Shaping a nanobody against CSON002121

An arginine stands on a loop of CSON002121, a protein of the biting midge Culicoides sonorensis, offering both a positive charge and a long, greasy stalk. It belongs to a site that runs from this loop onto helices bearing lysines and nonpolar side chains. The binder was a nanobody, numbered here sequentially along its chain. All structures and binding effects described below were computed, and none was measured.

Target sequence, possibly one domain of the protein: MFTSHLFTPEINDVRFNIRVLGMTDSYFIYIGQSECEIFDSLALAMKVPSNNEVVKTTIIESGDSTAEDIAFKLTKKLGKPVYLSCSGIEDRLVIQPGVINYIFNEVVPKLT

Starting nanobody: EVQLVESGGGLVQAGGSLRLSCVASGITSFTYLNAWYRQPPGNERDWVATIENDEAALADSVKGRFTVSRDNAKNTLYLQMNSLEPEDTATYYCWDWDEVIWGQGTLVTVSS

The two are predicted to dock like this:
Amino acid sequence: MFTSHLFTPEINDVRFNIRVLGMTDSYFIYIGQSECEIFDSLALAMKVPSNNEVVKTTIIESGDSTAEDIAFKLTKKLGKPVYLSCSGIEDRLVIQPGVINYIFNEVVPKLT
Amino acid sequence: EVQLVESGGGLVQAGGSLRLSCVASGITSFTYLNAWYRQPPGNERDWVATIENDEAALADSVKGRFTVSRDNAKNTLYLQMNSLEPEDTATYYCWDWDEVIWGQGTLVTVSS
């Protein structure tokens, strides 16, 4: 069973697309600016079956750990593997807090 | 359970100052990324300030008047608000990136 969601929030006067593909036992989530969506990062987070720890790994390296950190938190919250790609949210002080807050307050509730 | 508790709000005349505090229960330190948001009456919650380690960013509307700081030994986040204006009237919320949670809020009312 596949599900699809699109969220288009405006955060700090920047419009974003947050695209969520719900797969049988995992999520793929893309976060990018609406006017210039770029796919240049990809991370996976998942739970280790033996001890329920969440681990994260880089599939496509982007030069920072943004995708990995977000995927890690989402897997902790959702309990399922998360593939995450993001672009245009590298500003940890101004942009990223608003985007993360939106995801956890508006996106995650729609997935559970 | 981790909870954030804001305090220091109240009624103040324009031009006055207030210092808001946010204390975390159950968290051993505010060492990652933390933020202040505010919700004016009848409006959406707006970003005010973010701090990561010793680096801070503030919204343009409060630059030069507000300062965000953190005392990791006391597990407390601060927002110093100077030269307050009626437009600063709002419920102020602290936010923690690590747990992705909000406080209950503290009301600041600025009268002219």

At the start, the binder's L33 in CDR1 and E52 in CDR2 met that arginine, R92. Binder T50 and A57 lay against target L93, and framework W47 against V94. From CDR3, W95, W97, D98 and V100 reached the helical part, including target K73, P97, I100, N101 and F104. Each variant was built on the running best and compared with it, and every replacement refers to the binder.

L33Q/T50L had a negative predicted effect. Binder L33 had rested against target R92 and P97, while T50 had touched L93 and hydrogen-bonded to its backbone. The variant could not be placed reliably. Glutamine is more polar than leucine, and leucine lacks threonine's hydroxyl, so either replacement could have contributed.

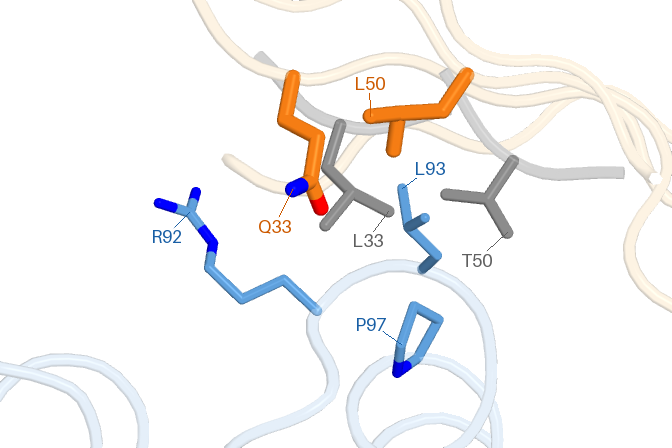
T50L and L33Q near target R92, L93 and P97, with old side chains gray, new ones orange and target residues blue. The close-ups each come from a single predicted structure, whose polar contacts are dashed; the discussion ignores those that don't recur across predictions.

A56L/A57F/D98L was much less likely to bind, by the model, and its position on the target was uncertain. The two CDR2 alanines had sat by target L93, A56 only grazing it, and D98 in CDR3 had formed a salt bridge with K73. Crowding and the lost charge were both plausible causes.

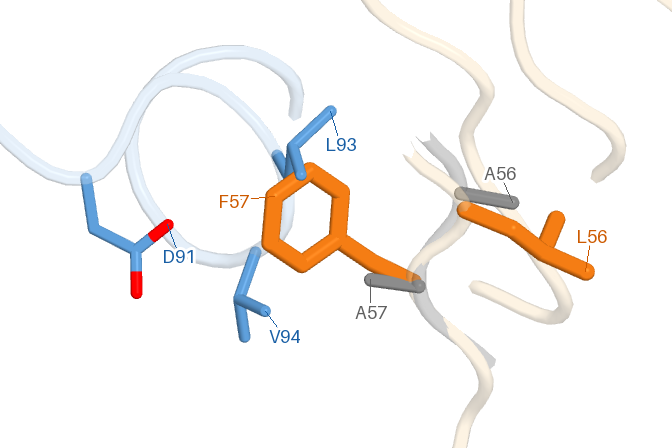
A57F and A56L, overlaid on the earlier pose, near target D91, L93 and V94.

For W97Y/V100I, both in CDR3, the predicted effect was positive. Tyrosine kept tryptophan's contacts with target K73 and I100, gave up D69 and added a hydrogen bond to Q96, as suits a ring with a polar tip. The binder's new isoleucine reached target I100 as well as K73 and F104, and framework Y37 gained a hydrogen bond to N101. Neither replacement could be credited alone, and the pair became the running best.

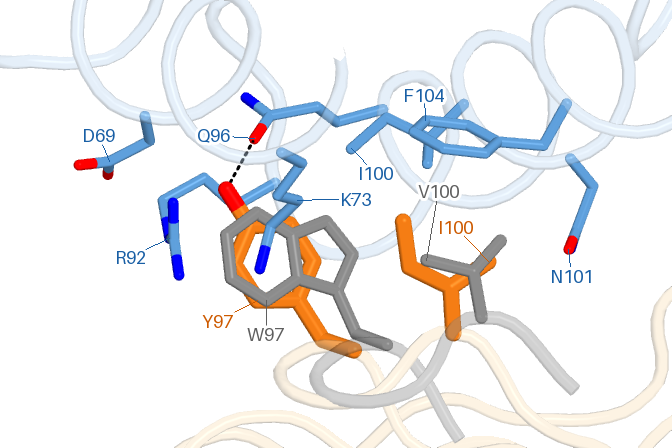
W97Y and V100I among target D69, K73, R92, Q96, I100 and F104.

N34L/N53G/L58Y made the nanobody more likely to bind, by the model. None of these CDR1 and CDR2 positions held a steady contact with the target before or after, but binder Y97 gained a hydrogen bond to R92. An indirect adjustment of the loops was one possible explanation. All three replacements were carried forward.

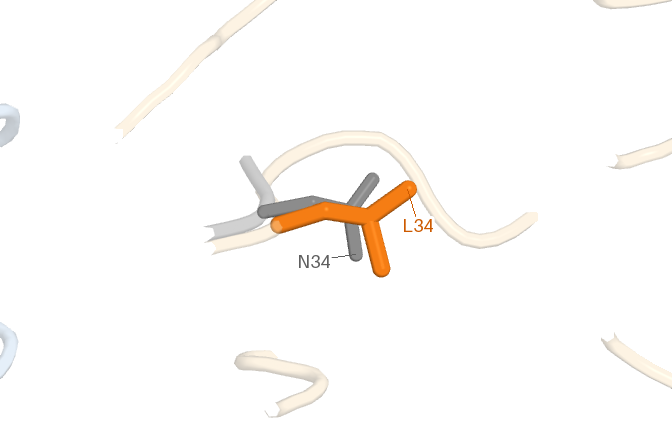
N34L, with no target residue close enough to be drawn.

L33H/I100V had a strongly negative predicted effect. Histidine stayed against target R92 and added hydrogen bonds to it, while the binder's valine kept K73 and F104 but missed target I100. Elsewhere, binder W95 lost its contact with P97, and both W95 and Y37 lost their hydrogen bonds to N101. The new bonds apparently did not compensate for these losses.

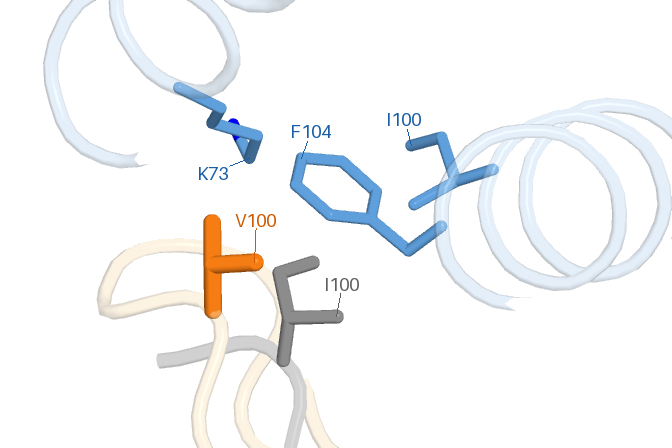
I100V beside target K73, I100 and F104.

With T50K/Y97S, binding became far less likely, by the model, and no dependable arrangement emerged. Serine removed the ring that had lain against target K73 and I100 and reached R92 and Q96. Lysine put a long, charged chain where threonine had fitted against L93. Either could have been costly.

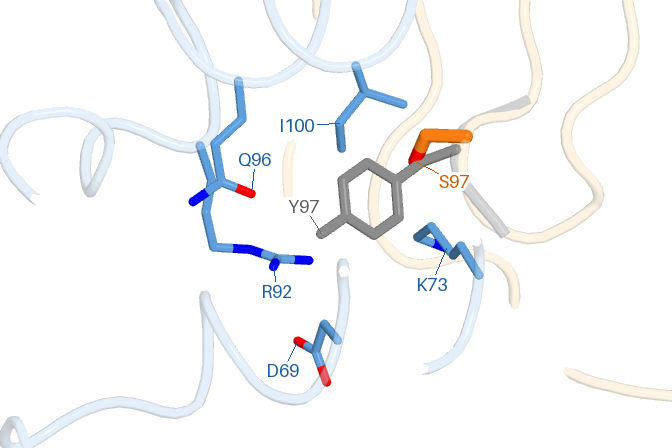
Y97S, overlaid on the earlier pose, near target K73, R92, Q96 and I100.

The predicted effect of A56R/W95L was also strongly negative, leaving the docking unresolved. Binder W95 had covered target P97, I100 and N101 and hydrogen-bonded to N101, whereas leucine offers less surface and no side-chain donor. Arginine added bulk and charge near target L93, so the cause was ambiguous.

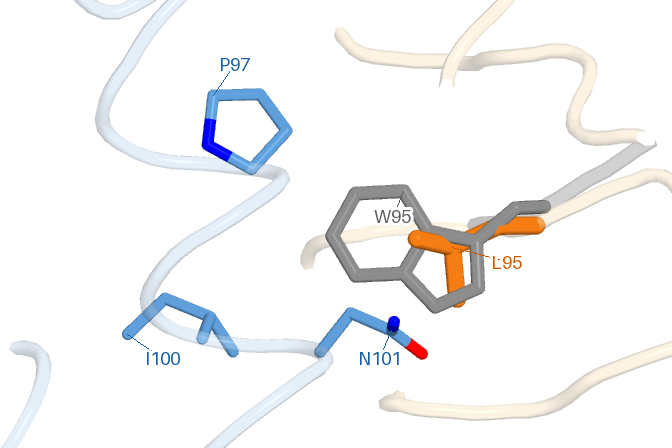
W95L near target P97, I100 and N101.

I51L/Y97E was far less likely to bind, by the model, and yielded no trustworthy complex. Binder I51 in CDR2 had only brushed target L93. Glutamate might seem a good partner for K73 and R92, but it could not supply tyrosine's flat surface against target I100. That was a plausible cost, though the replacements were not separated.

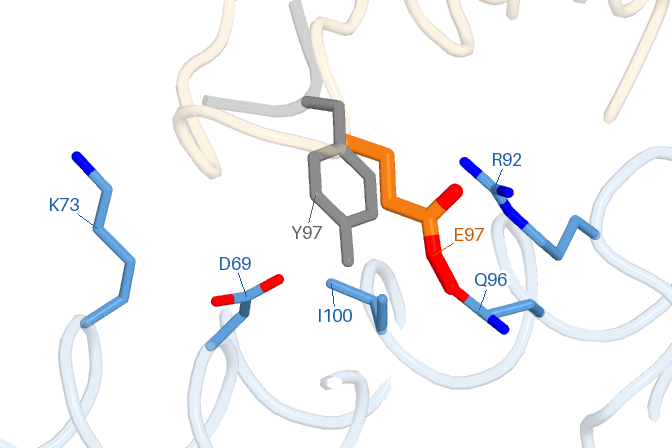
Y97E near target K73, R92, Q96 and I100.

W95F alone had a large negative predicted effect. Phenylalanine made only glancing contact with target N101, losing tryptophan's hydrogen bond and its packing with P97 and I100. Binder L33 shifted from R92 to P97, and the Y97 backbone lost its bond to K73. An aromatic ring was evidently not enough, which suggested a need for the indole's size, its NH group or both.

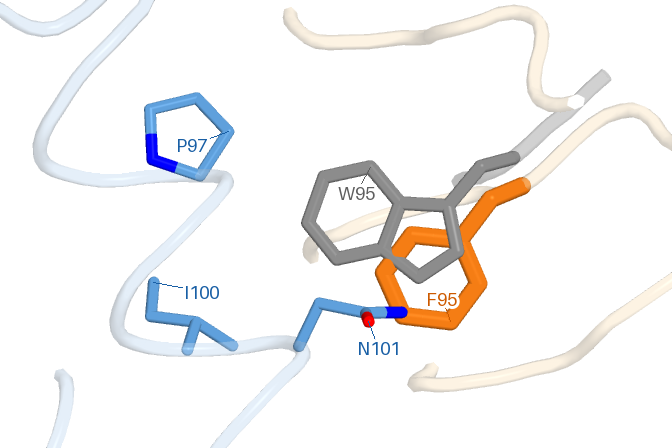
W95F beside target P97, I100 and N101.

L33S/A57S left the binder much less likely to bind, by the model, with no settled placement. Leucine had leaned on target R92 and alanine on L93. Both became small polar residues, probably poorer partners for an arginine's stalk and a leucine's side chain.

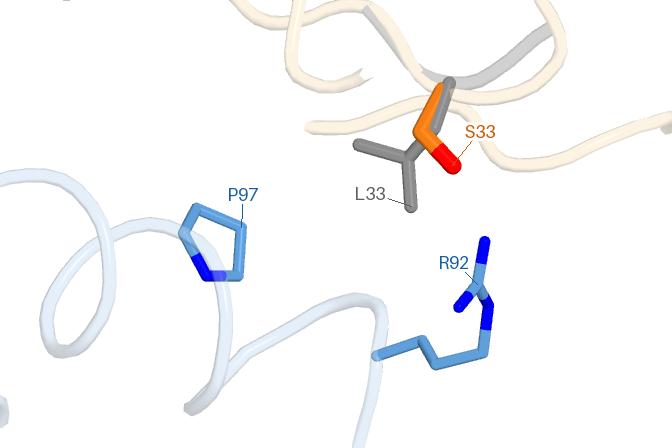
L33S, overlaid on the earlier pose, near target R92 and P97.

For A56L alone, the predicted effect was strongly negative. This CDR2 position just grazed target L93 with either side chain, so the contacts did not explain the result. It did suggest that A56L could have contributed to the earlier outcome of A56L/A57F/D98L.

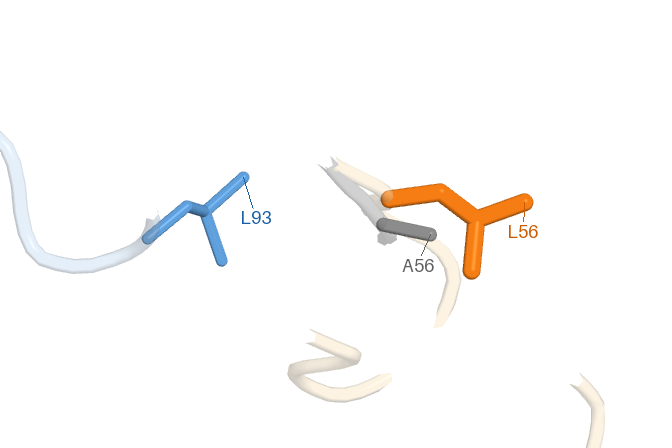
A56L beside target L93.

T50E/Y97F was much less likely to bind, by the model, which could not position it with confidence. Phenylalanine lacked the hydroxyl that presumably linked binder Y97 to target R92 and Q96. Glutamate brought a charge to threonine's place against nonpolar L93. Their separate costs were unknown.

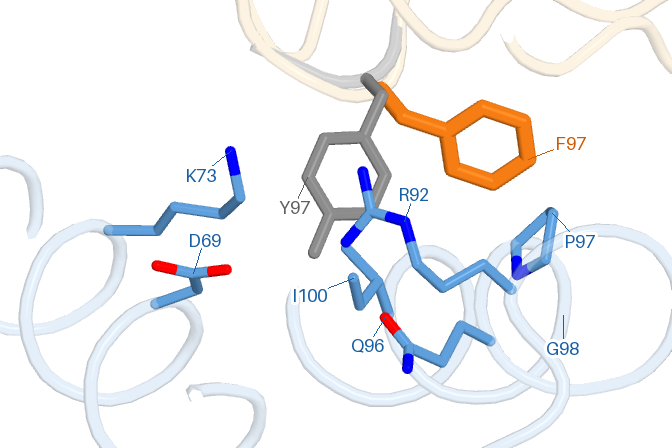
Y97F, overlaid on the earlier pose, near target K73, R92, Q96 and I100.

L33M/W95F produced a strongly negative predicted effect and no reliable binding geometry. It altered the binder's contact with target R92 together with its cover over P97, I100 and N101. Since W95F had been damaging alone, the result showed only that methionine did not rescue it.

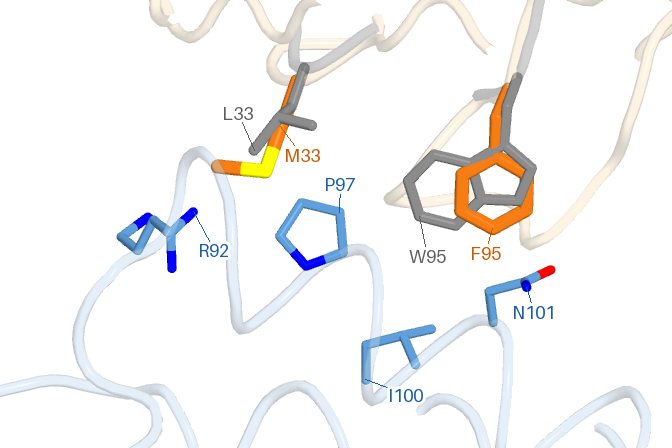
W95F and L33M near target R92, P97, I100 and N101.

L33K made binding far less likely, by the model. Lysine hydrogen-bonded to the backbone of target R92 and touched P97, but gave up leucine's packing against the arginine. Binder W95 lost P97, I100 and its bond to N101. As in the histidine variant, a new polar bond at position 33 came with a disturbed W95, and here repulsion between like charges may have added to the cost.

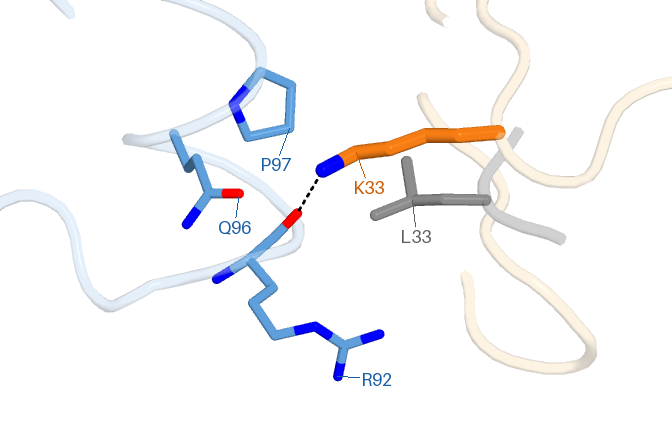
L33K beside target R92, Q96 and P97.

A56T/Y97F/I100V had a large negative predicted effect. Threonine, like alanine, scarcely met target L93, and the binder's valine missed target I100. Phenylalanine lay against P97 and I100 without tyrosine's bonds to K73, R92 and Q96, while binder W95 lost packing. The missing hydroxyl was a reasonable suspect, but position 56 had also proved sensitive.

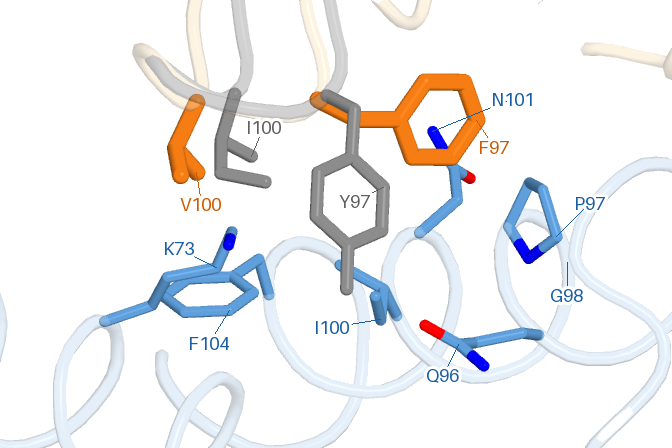
Y97F and I100V among target K73, Q96, P97, I100 and F104.

By the model, I100A was much less likely to bind. Alanine still touched target F104 but no longer reached K73 or I100. Binder W95 moved from P97 and I100 toward F104, and L33 left R92. A lone methyl group seemed too small to fill this nonpolar space and keep its neighbours in place.

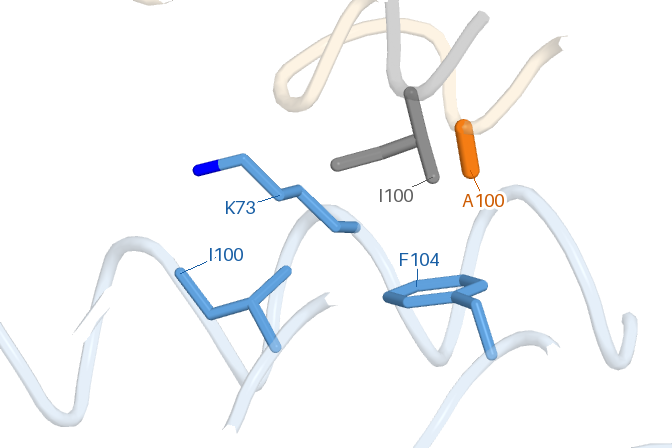
I100A near target K73, I100 and F104.

The predicted effect of D98Q was strongly negative. Aspartate had held target K73 through a salt bridge and a hydrogen bond from its own backbone, whereas neutral glutamine hardly reached it. Binder Y37 also lost its bond to N101, and W95 its contact with P97. The result suggested that a short acidic side chain suited this spot beside the lysine.

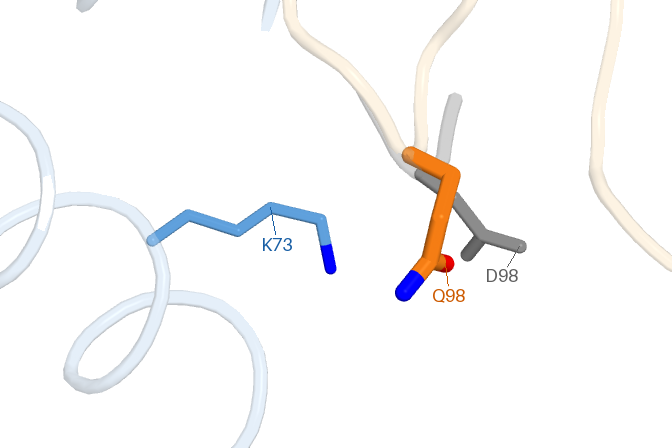
D98Q beside target K73.

I100V alone had a positive predicted effect and became the running best. This time valine retained the isoleucine's contacts with target K73, I100 and F104. Binder E99 gained a salt bridge to K76, although the D98 backbone lost its bond to K73. Valine apparently filled the space well enough, unlike alanine. The earlier losses with I100V therefore pointed to its companions, L33H in one case and A56T/Y97F in the other.

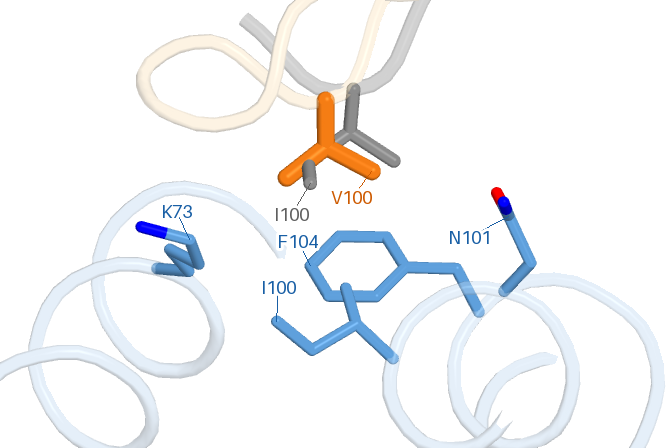
I100V among target K73, I100, N101 and F104.

T50L/E52Q/Y97L was far less likely to bind, by the model, and lacked a credible docked structure. It removed threonine's hydroxyl beside target L93, the charge behind E52's salt bridge to R92, and the tyrosine spanning K73, R92, Q96 and I100. No single loss could be blamed.

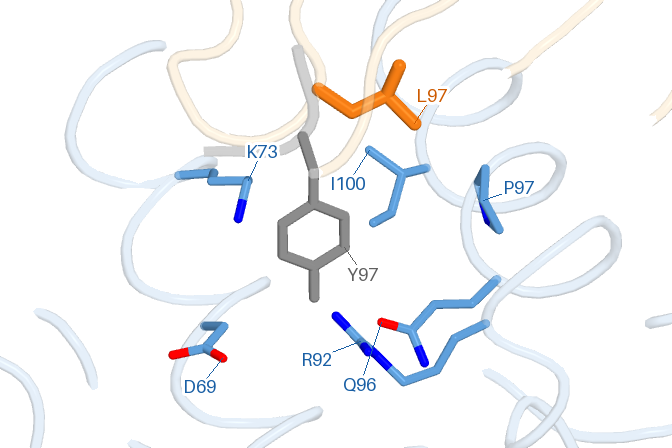
Y97L near target K73, R92, Q96 and I100.

The best design overall was thus the one reached by I100V alone. It differed from the start by N34L/N53G/L58Y/W97Y, with position 100 back at its original valine. It was far more likely to bind than the starting nanobody, by the model, and its interface was predicted with confidence.

Final nanobody: EVQLVESGGGLVQAGGSLRLSCVASGITSFTYLLAWYRQPPGNERDWVATIEGDEAAYADSVKGRFTVSRDNAKNTLYLQMNSLEPEDTATYYCWDYDEVIWGQGTLVTVSS

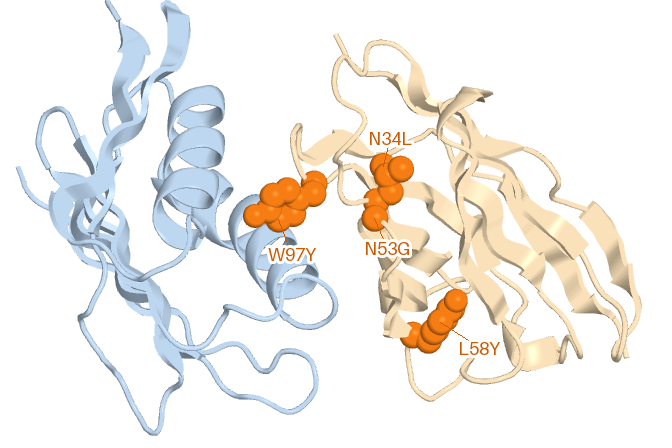
The whole final complex, with the target pale blue, the binder pale orange and side chains that differ from the start as orange spheres.

Along the target's helices, the predictions favored tryptophan at binder position 95, covering P97, I100 and N101 and hydrogen-bonding to N101, with framework Y37 and W102 alongside. They favored tyrosine at 97, combining packing with bonds to R92 and Q96, and a branched nonpolar residue at 100, preferably valine, against target K73, I100 and F104. Acidic residues suited the target's lysines: E99 paired with K76, and aspartate was preferred to glutamine at 98, although D98 was not among the final design's main contacts.

At the target's loop, the favored arrangement kept binder L33 and E52 on R92, T50 and A57 on L93, and W47 on V94, though the evidence for positions 50, 52 and 57 came only from combined replacements and W47 was never varied. The predictions argued against lysine or histidine at 33, extra bulk at 56, a smaller ring at 95, alanine at 100, and new hydrogen bonds gained at the expense of the packing around W95.